# Minibinder design against ribosomal protein uL6

The target is uL6, a protein of the bacterial large ribosomal subunit. Its site combined a helical face (Glu138, Leu139, Gln142, Asn146, Gly149, Val150), a loop from Gly108 to His111, and a strand carrying Val113 to Ile115. Asp136, Arg151 and Pro152 lay in nearby loops, and the target's Pro36, Thr67 and Leu71 extended the surface.

Target sequence: MSKIGKQPVQISEGVIIEISPTLVKVQGPKGVINRPIARGVTVEIKDKQILVSVRGNSKPAMSLHGTTRALLNNDVIGVTKGWSKSLELVGTGFRPELAGKILSLTVGYSHPVKIEAPDGITFKVEKMIVTVEGIDKELVGQISANIRGVRPPEPYKGKGIKYTDEVIRRKPGKAAAKTAGPAA

Starting binder: ATEEQRENLRHLIRQFRIQLRRFQRLARRAFEEGGGEVSPRDARRLKYKAPFLGVLREAIVEEARDQ

Structure prediction before any mutation:
Amino acid sequence: MSKIGKQPVQISEGVIIEISPTLVKVQGPKGVINRPIARGVTVEIKDKQILVSVRGNSKPAMSLHGTTRALLNNDVIGVTKGWSKSLELVGTGFRPELAGKILSLTVGYSHPVKIEAPDGITFKVEKMIVTVEGIDKELVGQISANIRGVRPPEPYKGKGIKYTDEVIRRKPGKAAAKTAGPAA
Amino acid sequence: ATEEQRENLRHLIRQFRIQLRRFQRLARRAFEEGGGEVSPRDARRLKYKAPFLGVLREAIVEEARDQ
Repeated sequence: MSKIGKQPVQISEGVIIEISPTLVKVQGPKGVINRPIARGVTVEIKDKQILVSVRGNSKPAMSLHGTTRALLNNDVIGVTKGWSKSLELVGTGFRPELAGKILSLTVGYSHPVKIEAPDGITFKVEKMIVTVEGIDKELVGQISANIRGVRPPEPYKGKGIKYTDEVIRRKPGKAAAKTAGPAA
Repeated sequence: ATEEQRENLRHLIRQFRIQLRRFQRLARRAFEEGGGEVSPRDARRLKYKAPFLGVLREAIVEEARDQ
């Protein structure tokens, strides 16, 4: 028996669910997600709720139950509200540029690093902020993590690509006193 | 420029190694926990992780050409 998987997923207004033995189609204002359903999982609709059941009560079955419920819940949110994650480029001369679906990241390497938005992902760039949008939460998270992974924040200077809500712990250095540069 | 270029390459290689280890761990767990069969969810997760390794590889190659 999976405690988490038995909790129903609320179907938001404007969401249409179509269930087949191996697939759940989640359709809403922002798009459509076709969610593959693993063997041993049953999905049904009751009273504007999605109910997930699994065969057996082993630990793998209970994990699969909870995972499936979570994915469907994220899909319902995704096709109505959408998912987004924002990142900020921190550093002198760092900048993002967007050309179609190609994000170019100038982050201190000799060449910009280019990331193409896969289907279902939209990039937005404003000043030093990159926003990753989409209806699939896992994909938004993965693409955002990829962007950050190009140059994660450094411990001493904080330079790099960070999530906008990320707190960067800087290690104090022995060079704490301000070093006045030569007069220009 | 030479020291900056070396540090850039070290950083890119480090990021590539981190992402490769994560991909290998995911692939291993997906195969082992699936009893030799990869679930549709794990197959999708692997699909979205793999292209980034290519991005980092190309960045490494471009940085090395400037050496």

The binder had 67 residues and two helices. The first met the target around Tyr109 and Pro152, while the second ran across the helical face to Ser110 and His111. Below, residues numbered above 100 are the target's, and the rest are the binder's unless stated otherwise.

Every structure here, and every gain, loss or tie, was calculated rather than measured. Each mutant was made from the current lead, initially the starting binder, and compared with it.

## Tyr109, Pro152 and the helical face

Q5N+Q15I was predicted to bind about as well as the starting binder. On the first helix, Asn5 formed a hydrogen bond to Ser110, which Gln5 had only grazed, and Ile15 rested on Pro152 as Gln15 had. The backbone of Tyr48 also gained a hydrogen bond to Asn146. These additions brought no net benefit, and the mutations were not kept.

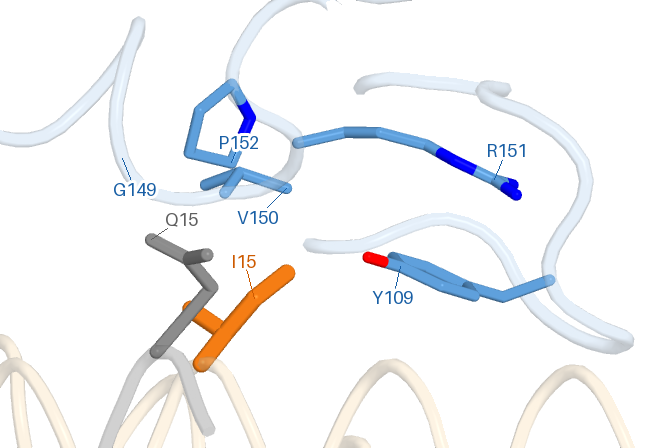
Q15I near Pro152, with the old side chain in gray, the new one in orange and target residues in blue. These views use one predicted model apiece and draw its polar contacts as dashes; the discussion ignores those that don't recur across predictions.

H11I+Q15R+V55I left predicted binding essentially unchanged. Ile11 took over the contact of His11 with Tyr109, and Arg15 lay against Pro152, suggesting that this proline can pair with quite different side chains. On the second helix, the extra carbon of Ile55 reached Ile115, where Val55 had only skimmed the strand. The current lead stayed as it was.

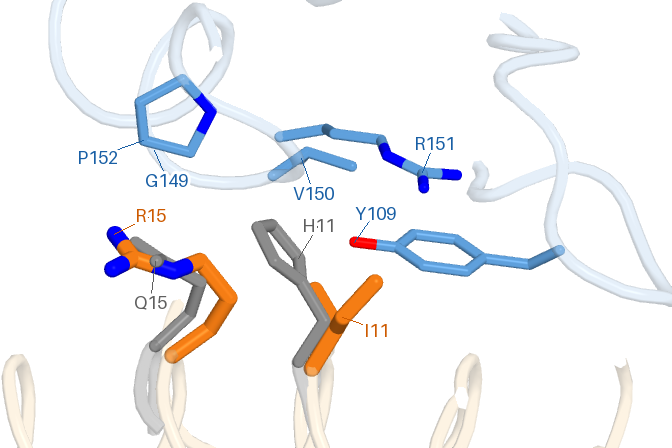
Q15R and H11I beside Tyr109 and Pro152.

R45K+Y48R+F52Y was predicted to bind worse. Lys45, like Arg45, hardly met Glu138. Arg48 kept the contact of Tyr48 with Leu139 and formed a salt bridge to Asp136, but Arg44 lost its own bridge to that residue, so the arginines may have competed. Tyr52 hydrogen-bonded to the backbone of Asn146 and Val150, giving up the packing of Phe52 on Gly149 and Val150. Although Asn8 gained a bond to Arg151, Pro40 and Arg41 lost their packing on the target's Pro36 and Leu71, respectively.

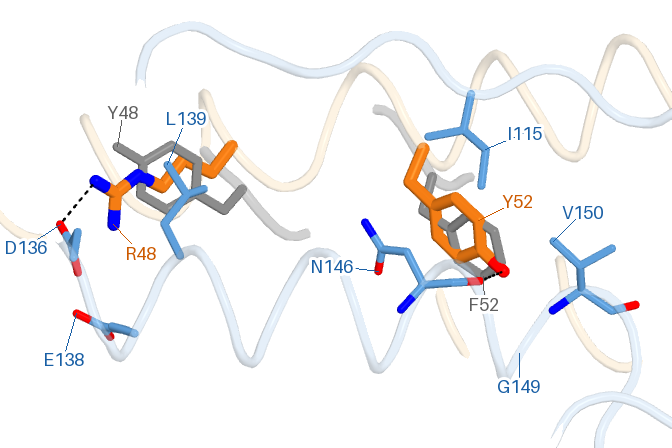
F52Y and Y48R with target residues including Asp136, Leu139, Asn146 and Val150.

Q15H+Y48L was also predicted to bind worse. His15 stayed on Pro152, Leu48 touched Gln142 as well as Leu139, and Arg44 gained a salt bridge to Glu138. However, His11 left Tyr109 and Pro40 left the target's Pro36. The latter loss accompanied both replacements of Tyr48, so its broad ring may help seat this end of the helix.

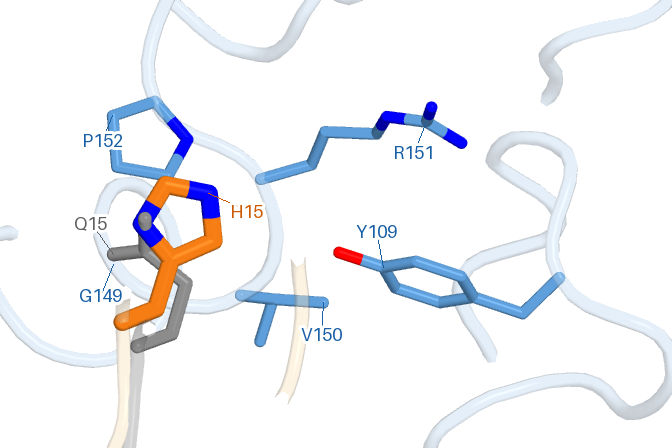
Q15H beside Pro152 and Arg151.

## The loop from Gly108 to His111

K49R+E63S made no appreciable difference to predicted binding and was not kept. Arg49 lay against Gln142, replacing the hydrogen bond of Lys49. The short Ser63 scarcely reached Ser110, whose side chain and backbone had both bonded to Glu63, while Asn8 gained a bond to Arg151. Either the Ser110 bonds contributed little or the other changes offset their loss.

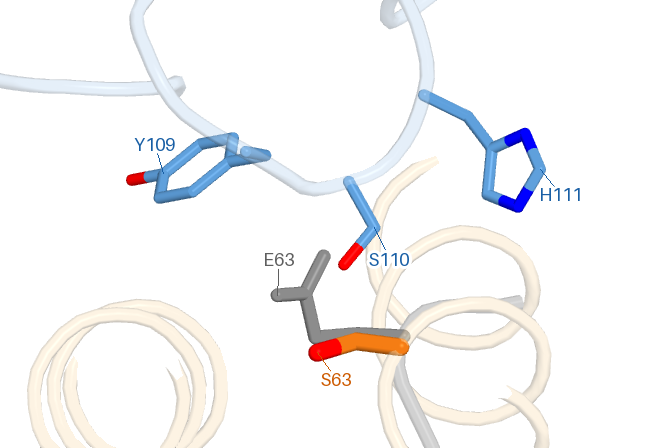
E63S opposite Ser110, between Tyr109 and His111.

For L12F+R45M+E62T, the prediction was worse binding. Phe12 spread over Gly108, Tyr109 and Arg151, whereas Leu12 had rested on Tyr109 alone. Its neighbors Asn8 and His11 lost their packing on Tyr109, and Gln15 left Pro152, as though the larger ring had displaced them. Met45 only brushed Gln142, and Thr62 largely lost the contact of Glu62 with His111. New contacts from Gln19, Tyr48 and Leu56 to the helical face did not compensate.

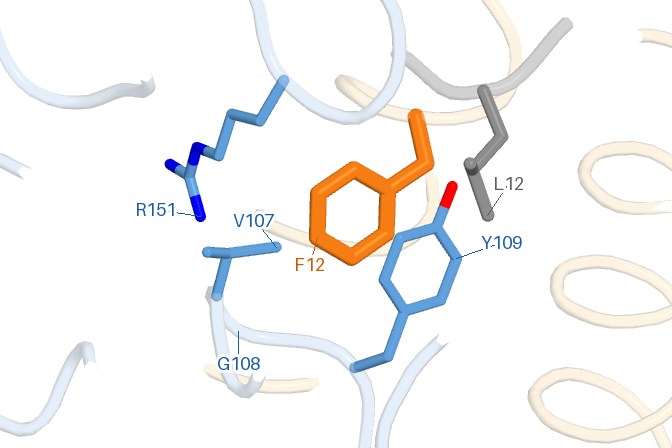
L12F among Val107, Gly108, Tyr109 and Arg151.

Q5D+N8D+F52Y was predicted to bind far worse. Asp5 made no lasting contact. Asp8 stayed on Tyr109 and gained a salt bridge to Arg151, but lost the hydrogen bond of Asn8 to the Gly108 backbone, plausibly because a carboxylate cannot donate one. Tyr52 again exchanged nonpolar packing for backbone hydrogen bonds. Packing of His11 on Tyr109 and of Glu63 on Ser110 also disappeared, and the loss cannot be assigned to any one mutation.

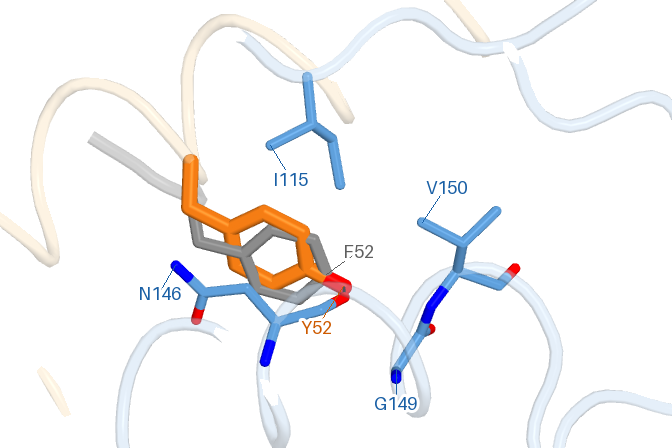
F52Y with Ile115, Asn146, Gly149 and Val150.

E4A+V55I+D66N came out level with the current lead in predicted binding and was set aside. Ala4 gave up a marginal contact with Gly108, and Ile55 again reached Ile115. Asn66 preserved the hydrogen bond of Asp66 to His111, so that bond did not appear to need a charge. Its packing shifted from His111 to Ser110, and Glu62 also came off His111.

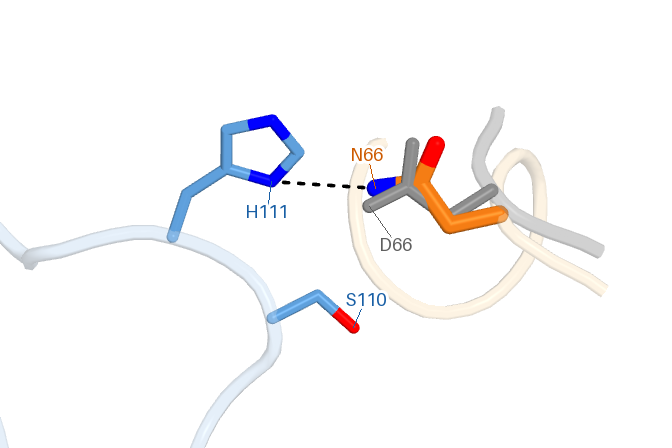
D66N beside Ser110 and His111.

H11I+E62L was predicted to bind better and became the current lead. Ile11 only grazed Tyr109 and Arg151, a looser contact than His11 had made with Tyr109. Leu62 lay on His111 as Glu62 had, but offered the ring a nonpolar surface with no charge to desolvate. That is a plausible source of the gain, since H11I had earlier appeared in a neutral mutant, although neither mutation was tested alone.

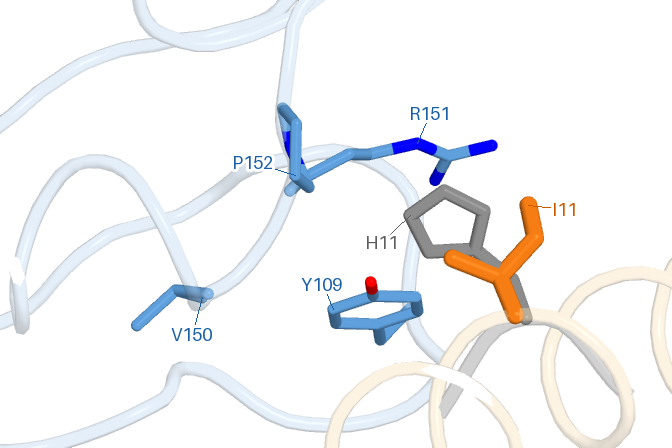
H11I near Tyr109, Arg151 and Pro152.

## The surface around Tyr109, Gly149 and Val150

L12Q+Q15F was predicted to bind worse than the new lead. Gln12 still touched Tyr109, but placed a polar amide where leucine had offered hydrocarbon to the ring. Phe15 lay on Arg151 and Pro152, whereas Gln15 in the current lead lay on Gly149 and Pro152. Leu56 gained packing on Val150, without rescuing the mutant.

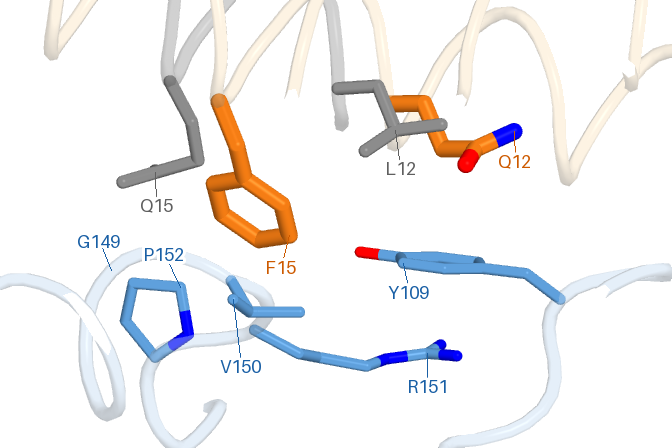
Q15F and L12Q with Tyr109 and the stretch from Gly149 to Pro152.

R44H+L56F+L62F brought a prediction of far worse binding. The shorter, mostly neutral His44 lost the salt bridge to Asp136, and removing the nearby like-charge pairing with the target's Arg35 did not make up for it. Phe56 covered Gly149, which Leu56 had only brushed, and Val150, while Phe52 lost its contact with Gly149. Phe62 remained on His111. The missing bridge and crowding near Phe52 are both plausible causes.

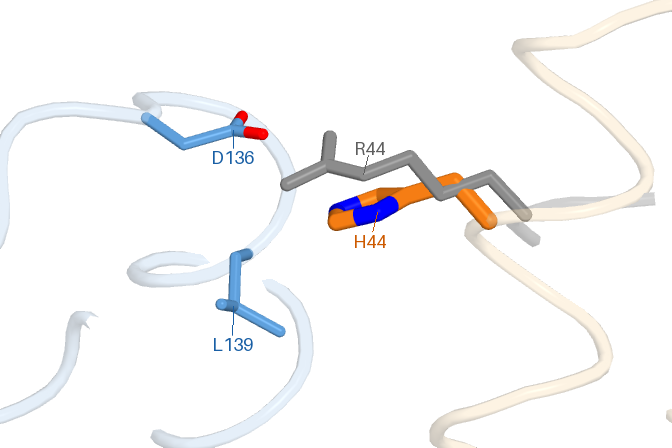
R44H near Asp136 and Leu139.

N8Y+L12F+L62H was likewise predicted to bind far worse. Tyr8 kept a hydrogen bond to the Gly108 backbone and lay on Gly108 and Tyr109. Phe12 added Val113 to its Tyr109 contact, and His62 stayed against His111. The contacts do not explain so large a drop, though two bulkier side chains may have fitted poorly around Tyr109.

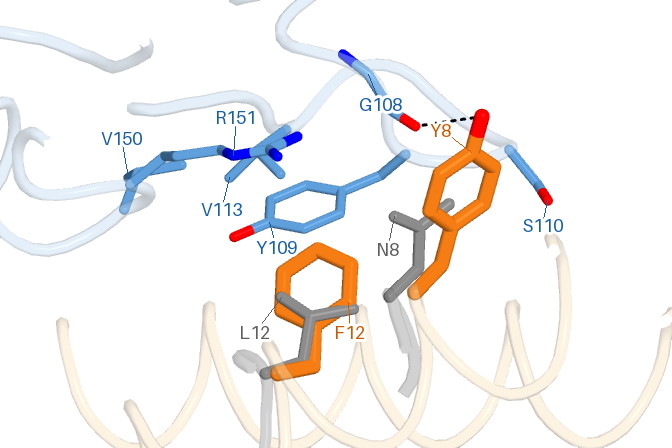
N8Y and L12F around Gly108, Tyr109 and Val113.

With Q5A+K49E+L56F, the binder was predicted to bind worse. Ala5 lost a faint contact with Ser110. Glu49 packed against and hydrogen-bonded to Gln142, which Lys49 hardly reached in the current lead, but it also added negative charge to a helix facing Asp136 and Glu138. Phe56 again covered Gly149 and Val150, and Phe52 again left Gly149, this time touching Ile115. The repetition suggests that the two rings competed for one surface.

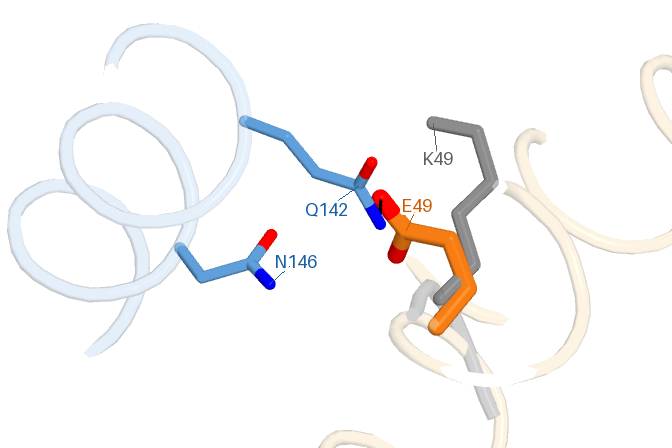
K49E beside Gln142 and Asn146.

## Ser110, Gln142, Ile115 and their surroundings

E37R+K49R+E63Q was predicted to bind better, and all three mutations passed into the current lead. Arg37, in the loop between the binder's helices, made no stable target contact, just as Glu37 had made none. Arg49 reached Gln142 more fully than lysine had. Gln63 retained the hydrogen bonds to the side chain and backbone of Ser110, and Asp66 gained a bond to Ser110 too. Keeping these bonds with a neutral amide may have helped, as may the binder's more positive charge.

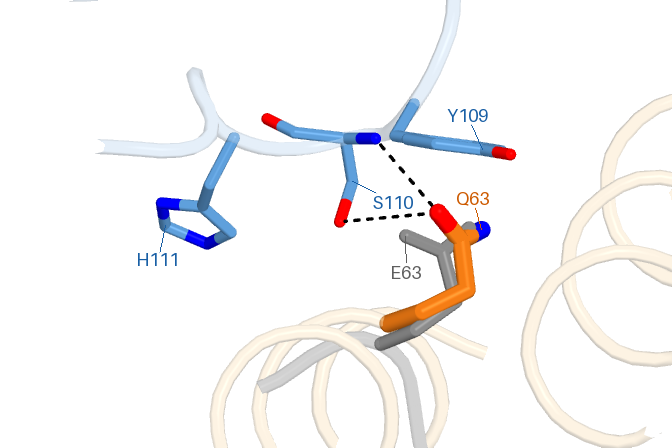
E63Q with Tyr109, Ser110 and His111.

L12F+L56V+L62M was predicted to bind far worse. In the current lead, Leu12 met Tyr109, Leu56 lightly touched Gly149 and Val150, and Leu62 met His111. The mutant could not be placed reliably on the target, so its contacts offer no explanation. Every mutant containing L12F had fared poorly, though always alongside a change at position 62.

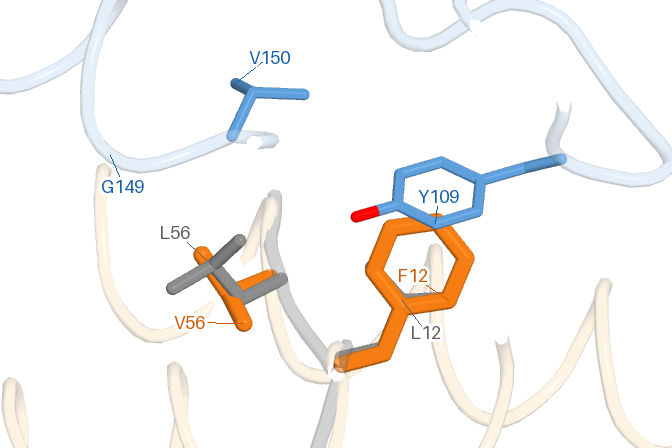
L12F and L56V, overlaid on the current lead's pose, with Tyr109, Gly149 and Val150.

N8P+Q15R+R49K gave worse predicted binding. Asn8 had bonded to Gly108 and Arg151 and rested on Tyr109, whereas Pro8 only skimmed the loop. Proline cannot donate those hydrogen bonds and tends to disturb helices. Arg15 stayed on Pro152 and bonded to the Gly149 backbone, Lys49 stayed on Gln142, and Ile11 gained packing on Tyr109. Both other residues had been tolerated earlier, making N8P the likeliest cause.

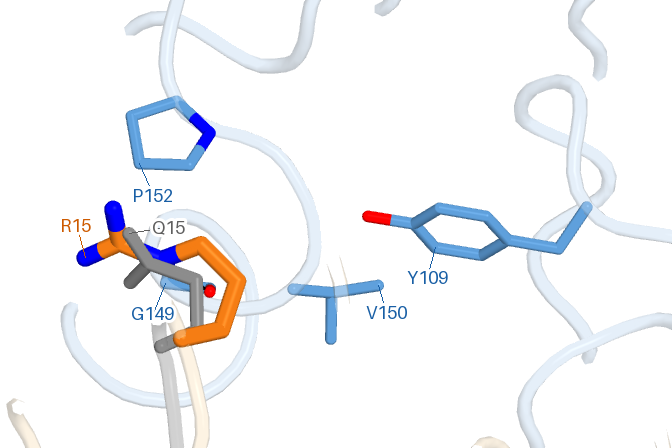
Q15R near Gly149 and Pro152.

F31Y+P51E+V55I was predicted to bind better and became the current lead. Positions 31 and 51 had no lasting target contact before or after. Ile55 packed on Ile115, while Arg45 lost a salt bridge to Glu138 and Arg49 left Gln142. V55I had made the same contact in two neutral mutants, so it does not readily explain the gain by itself. Removing Pro51 may have steadied the second helix next to Phe52, but this was not isolated.

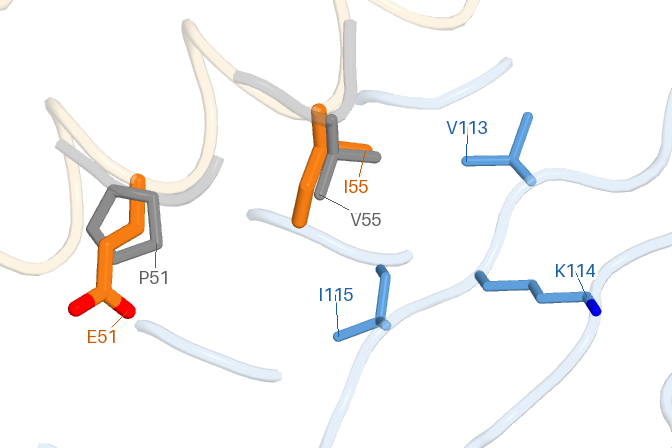
V55I and P51E beside Val113, Lys114 and Ile115.

## The assembled interface

That mutant was the best design overall. It carried H11I+F31Y+E37R+K49R+P51E+V55I+E62L+E63Q and was predicted to bind far better than the starting binder, with a confidently modelled interface.

Final binder: ATEEQRENLRILIRQFRIQLRRFQRLARRAYEEGGGRVSPRDARRLKYRAEFLGILREAIVLQARDQ

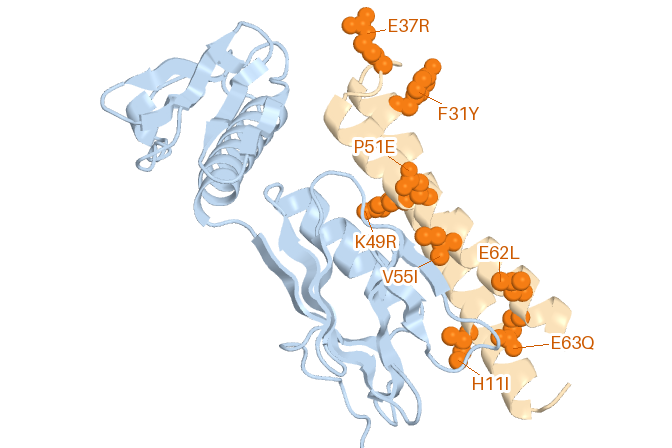
The whole final complex, with the target in pale blue, the binder in pale orange and side chains that differ from the start as orange spheres.

## What the predictions favor

On the first helix, the predictions favored a small hydrogen-bond donor at position 8, where asparagine met Gly108, Tyr109 and Arg151, and leucine at position 12 against Tyr109. Position 15, on Pro152, was more permissive: isoleucine and arginine both appeared in neutral mutants.

On the second helix, they favored keeping Arg41 and Arg44 opposite the acidic Asp136 and Glu138, Tyr48 on Leu139, and Phe52 on Asn146, Gly149 and Val150. Further along, the best design used aliphatic side chains on Ile115 and His111 (Ile55 and Leu62) and polar partners for Ser110 and His111 (Gln63 and Asp66). Its Arg37 and Glu51 made no steady contact, so charge and helix stability may also matter.

The predictions argued against larger rings at positions 8, 12 and 56, aspartate or proline at 8, tyrosine at 52, and replacing Arg44, Tyr48 or Leu62. Because mutations always came in combination, these preferences remain inferences. Added contacts repeatedly accompanied worse predicted binding, often where a neighboring residue lost its own hold on the target.